Fitting a nanobody to a Bacillota NUDIX hydrolase

How does a binder cover greasy side chains while also satisfying the charges and backbone groups beside them? That is the problem at this site on a NUDIX hydrolase from Bacillota, where helix, strand and loop residues put valine, leucine and aromatic rings close to several lysines. Every structure and binding outcome here comes from prediction, and none from measurement.

The target, possibly one domain of the enzyme: MKKAKLNELKSYIEELKIIKKELLQEDNGFLNIESFRCTLNNGNSMKREKILKGGLNKSACIVMPILDDAKTILVVQPRLSTSEGVSVELPAGYVEQNEKPVTAALRELREETGYVPNKMVYLDKFYQDQACGVSSYNYGFVALNCKKKFNQELDESEYLKYFECDLDDAYELTQLGYINDIQSKYVMMCAKKYLKK

The starting nanobody: DVQLQESGGGSVQAGGSLTLSCTASGLDYENYITGWYRQAPGKERELIATILPDGPTEYKDSVQGRFIITRDNTGDNTKSTVTLQMNRLKPEDTAVYYCNTFDGETLEETWGQGTRVTVSS

Predicted complex (target, then binder):
């Protein structure tokens, strides 16, 4: 990108920032919702909501496991937000207090599937859906040379199954609509350059 | 082996600033996730700042806006230095500060020896 175009973009970014936020209301549940009066750089105001995941606006990690025989592992679990009440996704979970994202990714992979990799590669940090007010970052990883070393370790509030499949099949599932979780699809797309037969 | 050299600790009056440095030997920052932890007397060690391989940062709420983590990879990439700039220091920031790295290639964590920061009122 040419420097002049980047500087033009940076100028728009600075102009269009919200410059003040005033907390008006909180609604607390499994999702915490905060309402703000926001002051814009042109002096106008707007009311907007933020959704704070995991009680304390926790970040999440999403990890694509790659096995030595060109396979991966998906998880199937209940999701209230889907029409069918179920979702097919990559292993994922919240980053806990005092935990680095990579540590959370290793932990969630082990707990949900029992697999441990030889190598972890950070892919990207991204927002899930900022237009709908989701305010925490997610972190994507690929886990290479995964081997099963443990049993699945779910707490009593969790109910999920892991599903081992060929890599080609997993990517096809994204095209067939079985994997329609954007975070899983995005991480799978980012991971493609690390796939080797 | 990755080795970490920490520096920059010391004593300062409340409202002052300090800069901590953490230098890693044998550069390979593409797969290192680096963080600063601190441990106050009688407290648990807490993660206060993280920098990802591509540069994005995260902060604990108690230091957000006062502390700045940065990474500088020099020259032929023989060293990687991660810096924690601590501004508007408070007595409750008194702690031993530890640099920590996670190597995605080996899945190993490396900890610095710790550097003491004392903030007097």
């Amino acid at each position: 990108m040419k420097k002049a175009k980047l500087n033009e973009l940076k100028s728009y970014i600075e102009e269009l920032k919200i410059i003040k936020k005033e907390l008006l209301q909180e609604d607390n549940g499994f999702l915490n919702i905060e309402s703000f009066r926001c002051t814009l750089n042109n002096g106008n105001s707007m009311k907007r909501e933020k959704i704070l995941k995991g009680g304390l606006n926790k970040s999440a990690c999403i990890v694509m496991p790659i096995l030595d025989d060109a396979k991966t592992i998906l998880v199937v679990q209940p999701r209230l937000s889907t029409s069918e009440g179920v979702s097919v996704e990559l292993p994922a979970g919240y980053v806990e207090q005092n935990e680095k994202p990579v540590t959370a990714a290793l932990r969630e992979l082990r707990e949900e599937t029992g697999y441990v990799p030889n190598k972890m590669v950070y892919l990207d940090k991204f927002y899930q859906d900022q237009a709908c007010g989701v305010s925490s970052y997610n972190y994507g990883f690929v886990a290479l040379n995964c081997k099963k070393k443990f049993n699945q370790e779910l707490d009593e509030s969790e109910y999920l199954k892991y599903f081992e499949c060929d890599l080609d099949d997993a990517y096809e599932l994204t095209q067939l609509g079985y994997i329609n979780d954007i975070q899983s699809k995005y991480v799978m797309m980012c991971a493609k350059k690390y796939l080797k037969k | 082996d990755v080795q970490l050299q920490e520096s920059g600790g010391g004593s300062v009056q409340a409202g002052g600033s300090l800069t901590l440095s953490c230098t890693a030997s044998g550069l390979d920052y593409e797969n290192y996730i680096t963080g600063w932890y601190r441990q106050a007397p009688g407290k648990e060690r807490e993660l206060i700042a993280t920098i990802l391989p591509d540069g994005p940062t995260e902060y604990k709420d108690s230091v957000q806006g006062r502390f700045i983590i940065t990474r500088d990879n020099t020259g032929d990439n023989t060293k990687s230095t991660v810096t924690l700039q601590m501004n508007r220091l408070k007595p409750e920031d008194t702690a031993v500060y530890y640099c920590n790295t996670f190597d995605g290639e080996t899945l190993e964590e490396t900890w610095g020896q710790g550097t003491r920061v004392t903030v007097s009122s």

Residues are numbered sequentially along each chain, not by an antibody scheme. Each variant is made from the best design so far and compared with it, and a change is carried forward only where stated.

1. Q: Asp54, in the binder's CDR2 loop, rests against the target's Tyr122. What happens when Asp54Tyr offers that ring an aromatic partner?

A: The variant ranks far lower. It has no reliably modelled position on the target, so its contacts are unknown. The site may favor aspartate's small size, its charge or its effect on loop shape.

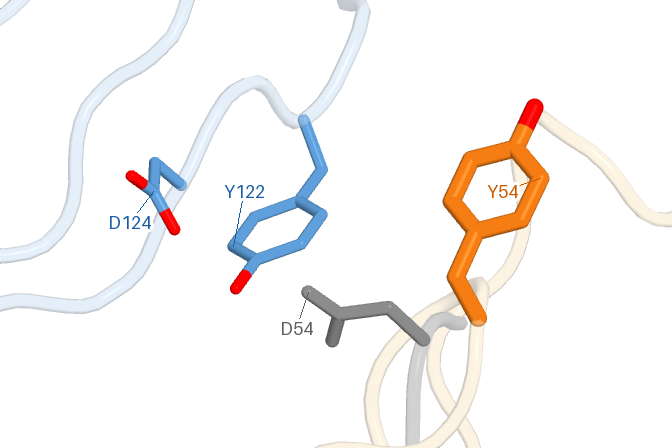
Asp54Tyr beside target Tyr122 and Asp124, with the old side chain in gray, the new one in orange and target residues in blue. Each close-up shows one of several predicted models, with close polar atoms joined by dashes; the discussion ignores those that don't recur across predictions.

2. Q: Leu107 in CDR3 lies along the target's Pro117, Asn118, Lys119 and Met120. How does Leu107Gln fare?

A: Predicted binding is much weaker, and no dependable complex emerges. Glutamine is similar in size, but its amide is costly to take out of water, which suggests that this stretch prefers a nonpolar cover.

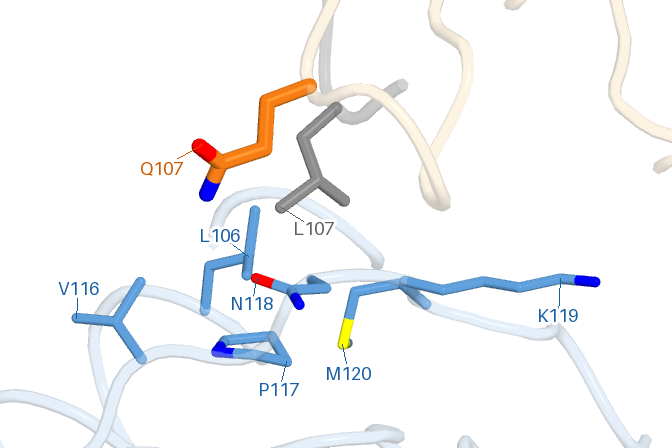
Leu107Gln laid onto the earlier design's pose, near target Pro117, Asn118, Lys119 and Met120.

3. Q: Glu109 in CDR3 forms a salt bridge with target Lys100. What follows from Glu109Leu?

A: The change is predicted to be severely damaging, leaving the binder's placement uncertain. Leucine cannot pair with lysine's positive charge, so the lost salt bridge is the likely cause.

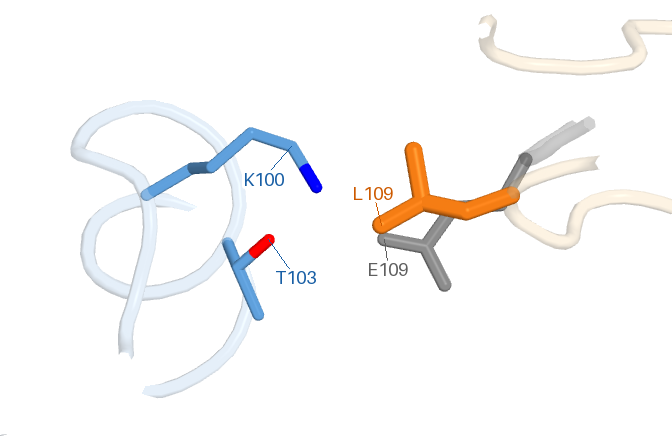
Glu109Leu overlaid on the earlier design's pose, with target Lys100 and Thr103.

4. Q: The binder's Phe102, in CDR3, presses on Val102 and Leu106 of a target helix. What does Phe102Val do?

A: It ranks far lower, with no trustworthy arrangement of the two chains. Valine is hydrophobic too, but is probably too short to cover the surface that the ring does.

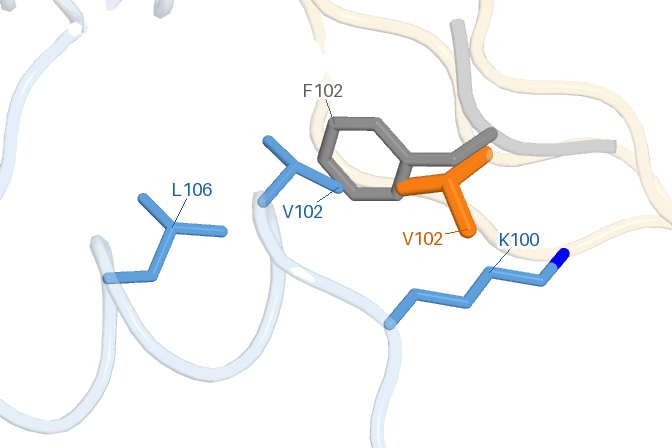
Phe102Val with target Lys100, Val102 and Leu106.

5. Q: Gly104 in CDR3 makes a backbone-to-backbone hydrogen bond with target Met120. What comes of adding a side chain through Gly104Lys?

A: Predicted binding becomes far weaker, and the complex is too uncertain to inspect. One plausible reason is that lysine brings a charge into nonpolar surroundings, near target Val102 and Met120.

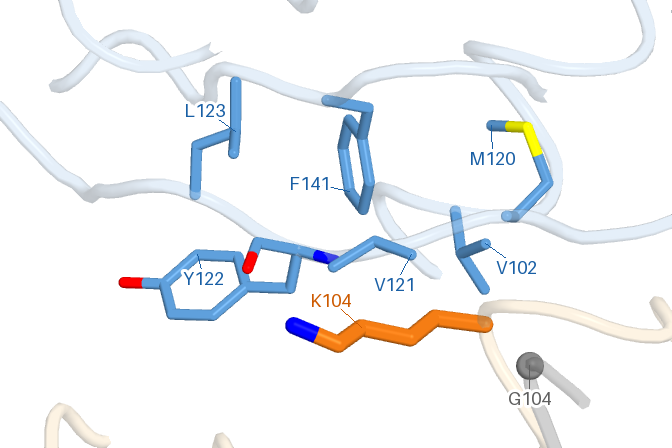
Gly104Lys laid onto the earlier design's pose, near target Val102, Met120, Tyr122 and Phe141.

6. Q: Return to the binder's Phe102, against target Val102 and Leu106. How does a long, flexible side chain serve in Phe102Met?

A: The variant ranks lower, though the fall is smaller than with valine. Its contacts cannot be assigned with confidence. Methionine may have some of the ring's reach while lacking its flat, rigid face.

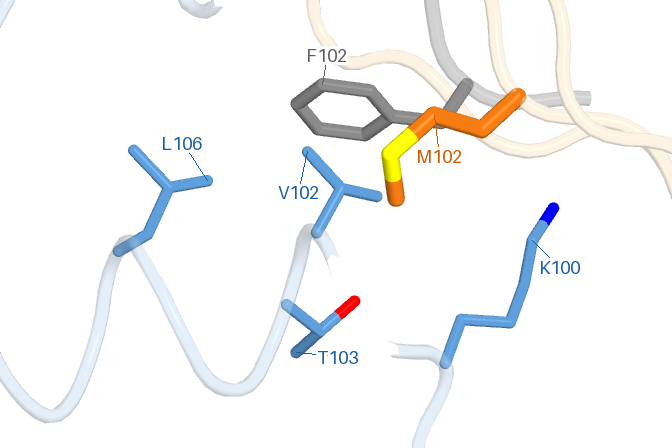
Phe102Met with target Lys100, Val102, Thr103 and Leu106.

7. Q: And Phe102Ile, which trades the same helix-facing ring for a branched chain?

A: This is predicted to be very damaging, and the binder finds no convincing position. Isoleucine is strongly hydrophobic, so shape and reach appear to matter here beyond greasiness alone.

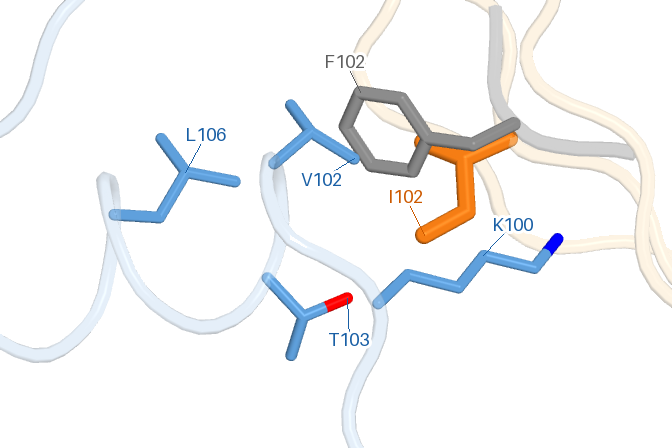
Phe102Ile with target Lys100, Val102, Thr103 and Leu106.

8. Q: Asp54Phe replaces the binder's aspartate next to target Tyr122 with a ring that has no hydroxyl. What is the result?

A: Predicted binding is much weaker, with no reliable structure for the pair. Since phenylalanine fares like tyrosine, the hydroxyl is unlikely to explain the earlier loss.

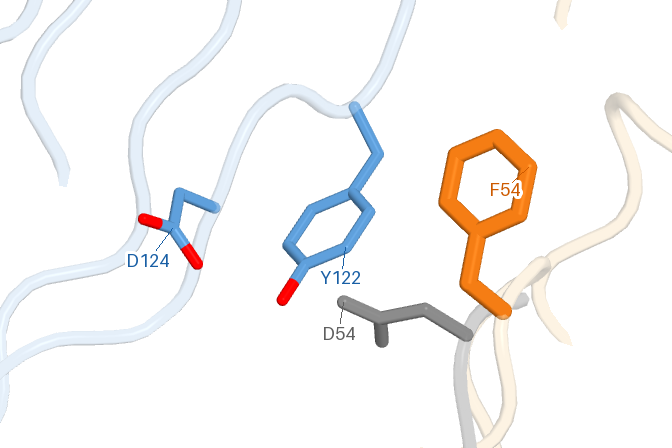
Asp54Phe beside target Tyr122 and Asp124.

9. Q: What about Asp54Thr, which leaves the residue facing target Tyr122 small and polar?

A: It too ranks far lower and cannot be placed with any certainty. Bulk alone therefore does not explain this position. Aspartate may support the CDR2 turn, but its contact with the target does not reveal why it is preferred.

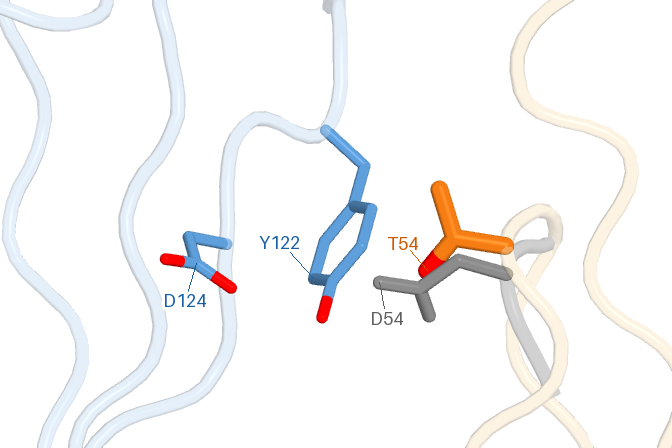
Asp54Thr beside target Tyr122 and Asp124.

10. Q: Ile33 in CDR1 touches the target's Val102 and Phe141. Where does Ile33Phe rank?

A: It ranks higher and becomes the best design so far. Phe33 keeps both contacts and also reaches target Tyr122, while the binder's Leu52 loses touch with target Lys125. The larger ring probably fills the nonpolar space between helix and strands more completely.

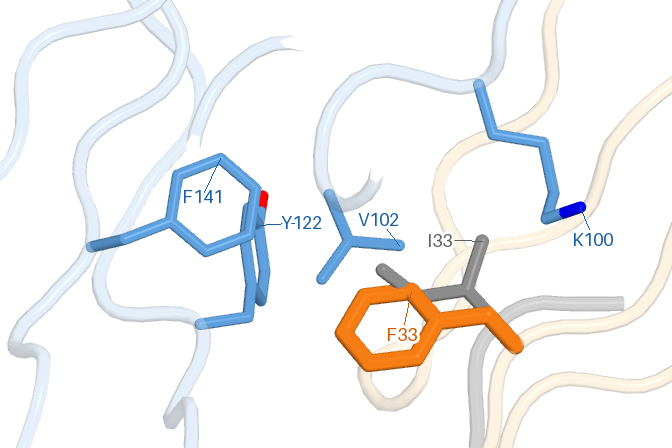
Ile33Phe among target Lys100, Val102, Tyr122 and Phe141.

11. Q: Thr50 in CDR2 has no consistent contact with the target. What is the effect of Thr50Leu?

A: Predicted binding is stronger, and the change is carried forward with Phe33. Leu50 lies against target Lys100 and Pro101. That lysine also gains a hydrogen bond from binder Tyr37 and a contact with binder Phe102, and binder Leu52 meets target Lys125 again. Leucine may cover the hydrocarbon stem of Lys100 and help settle its neighbors around it.

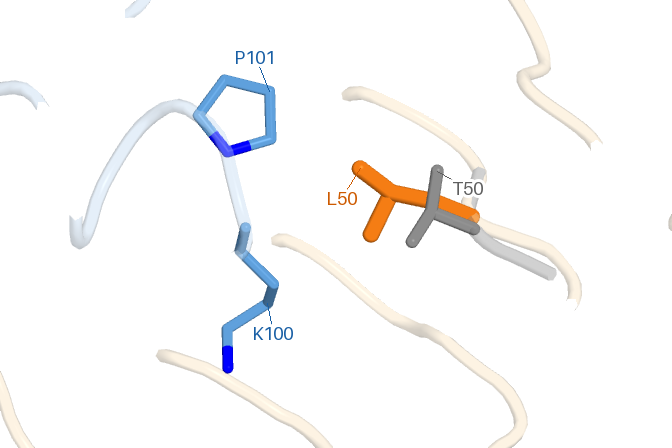
Thr50Leu with target Lys100 and Pro101.

12. Q: The binder's Gly104 still hydrogen-bonds to the backbone of target Met120. How does Gly104Leu turn out?

A: It is predicted to be advantageous, and joins Phe33 and Leu50 in the best design so far. Leu104 keeps the backbone bond and nestles against target Val102 and Met120. Elsewhere, binder Phe33 gains contact with target Pro101, and binder Asn31 loses its hydrogen bond to the target's Met120 backbone. There is evidently room for a side chain, which suggests that lysine's difficulty lies in its charge or shape.

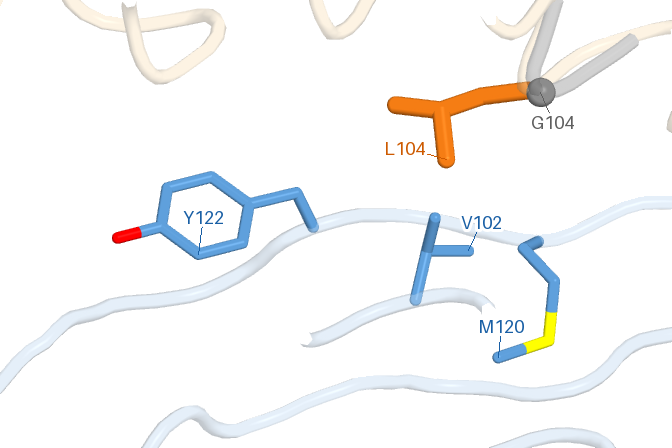
Gly104Leu with target Val102, Met120 and Tyr122.

13. Q: Leu52 in CDR2 now sits against target Lys125 and Tyr139. What happens when Leu52Ile moves the side chain's branch point?

A: Predicted binding is weaker. Ile52 keeps target Tyr139 but touches Tyr122 in place of Lys125, and binder Pro53 loses its own contact with Tyr122. Binder Asp54 is no longer close to the like charge of target Asp124, but that relief apparently does not make up for the altered packing.

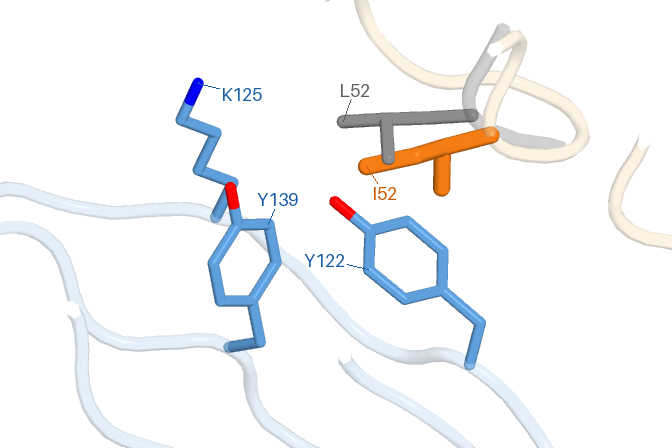
Leu52Ile with target Tyr122, Lys125 and Tyr139.

14. Q: Suppose the leucine against target Lys125 and Tyr139 becomes small and polar. How does Leu52Ser compare?

A: The variant ranks far lower. Ser52 touches only target Tyr122, and binder Glu58 stops leaning on target Tyr139, although binder Thr57 gains a backbone hydrogen bond to target Lys125. The lost cover over Tyr139 may explain why serine costs more than isoleucine.

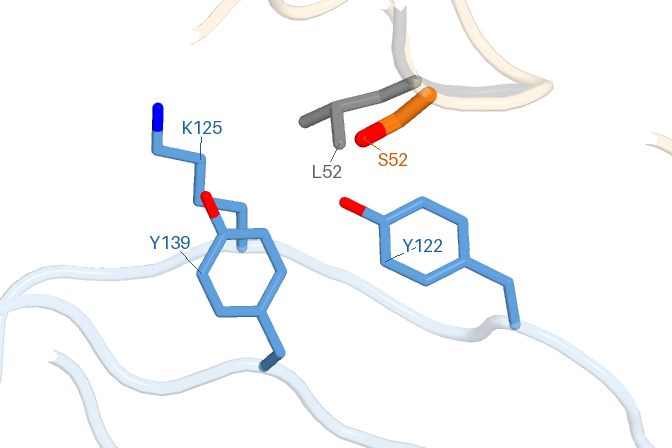
Leu52Ser with target Tyr122, Lys125 and Tyr139.

15. Q: Glu109Asp shortens the binder's acid that pairs with target Lys100. What does one carbon fewer mean here?

A: The change is predicted to be tolerated, ranking about the same, and the best design so far keeps Glu109. Asp109 still makes the salt bridge. Set beside the leucine variant, this suggests that charge matters more than exact length.

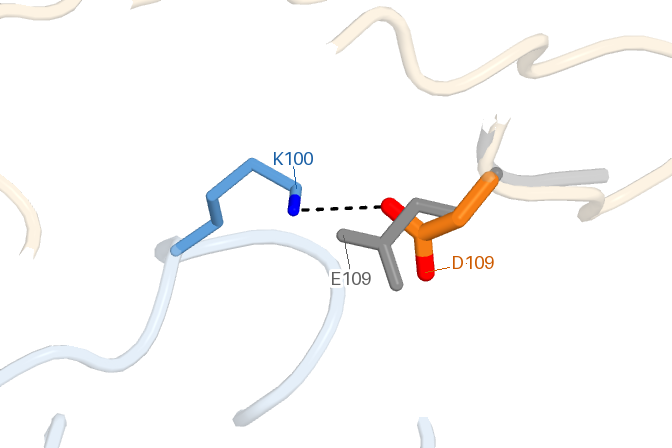
Glu109Asp with target Lys100.

16. Q: Glu58 in CDR2 now forms a salt bridge with target Lys125, and both hydrogen-bonds to and rests on target Tyr139. What does Glu58Arg bring?

A: Predicted binding is far weaker. Arg58 only grazes Tyr139, and the salt bridge and hydrogen bond are gone. Those losses probably account for the result, perhaps along with repulsion from Lys125.

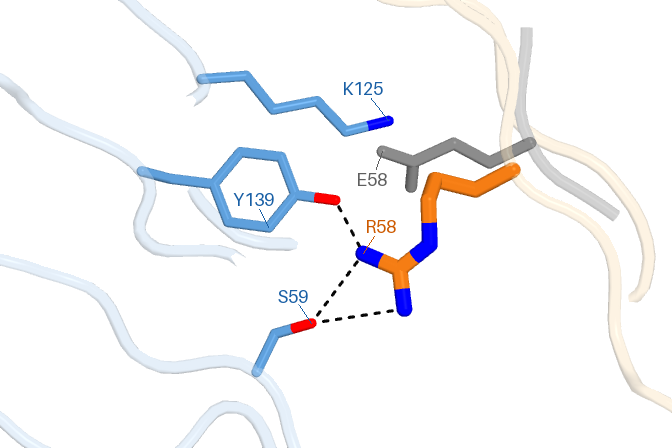
Glu58Arg with target Ser59, Lys125 and Tyr139.

17. Q: The binder's Phe102 now contacts target Lys100 as well as Val102 and Leu106. What should we expect of Phe102Pro?

A: It is predicted to be highly damaging, and no credible complex results. Proline removes the aromatic surface and restricts the backbone, so it may both uncover the helix and distort CDR3.

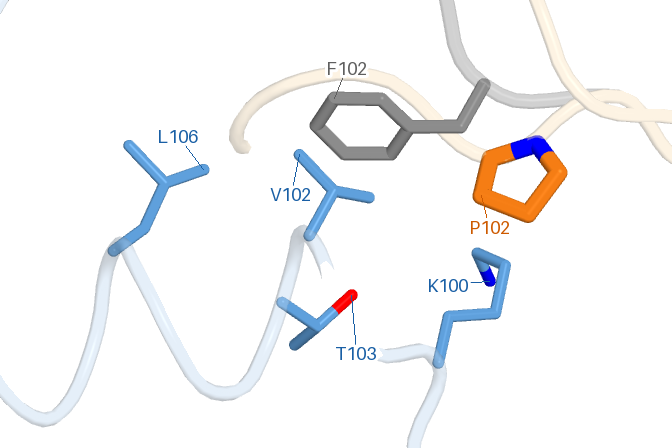
Phe102Pro overlaid on the earlier design's pose, with target Lys100, Val102, Thr103 and Leu106.

The best design overall carries Ile33Phe/Thr50Leu/Gly104Leu. It ranks far higher than the starting nanobody, and its interface is predicted with confidence.

Its sequence: DVQLQESGGGSVQAGGSLTLSCTASGLDYENYFTGWYRQAPGKERELIALILPDGPTEYKDSVQGRFIITRDNTGDNTKSTVTLQMNRLKPEDTAVYYCNTFDLETLEETWGQGTRVTVSS

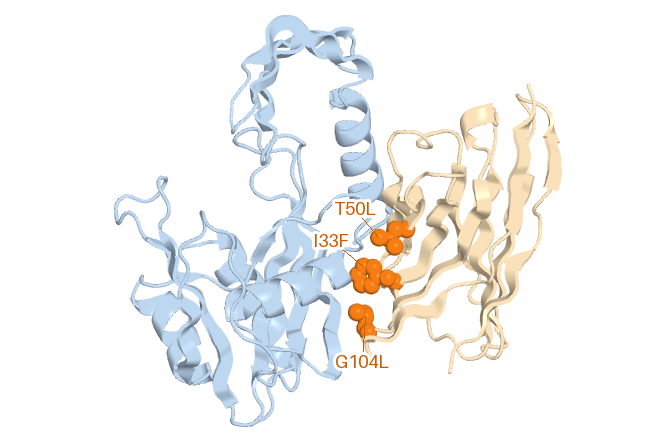
The whole final complex, with the target in pale blue, the binder in pale orange and the side chains of Ile33Phe/Thr50Leu/Gly104Leu as orange spheres.

What, then, does this target want from a binder? The predictions favor generous nonpolar cover around the target's Val102, supplied by aromatic rings at binder positions 33 and 102 and a leucine at 104 that keeps its backbone bond to target Met120. They also favor leucine at binder position 50 against target Lys100, at 52 against target Lys125 and Tyr139, and at 107 along target Pro117 to Met120. Acids suit the target's lysines: glutamate or aspartate at binder position 109 for Lys100, and glutamate at 58 for Lys125. The binder's Asp54 is preferred to every replacement tried, for reasons the contacts leave open.

In the binder, the predictions argue against aliphatic substitutes for the ring at 102, polar side chains at 52 or 107, even a shifted branch point at 52, loss of the acid at 109, and positive charge at 58 or 104.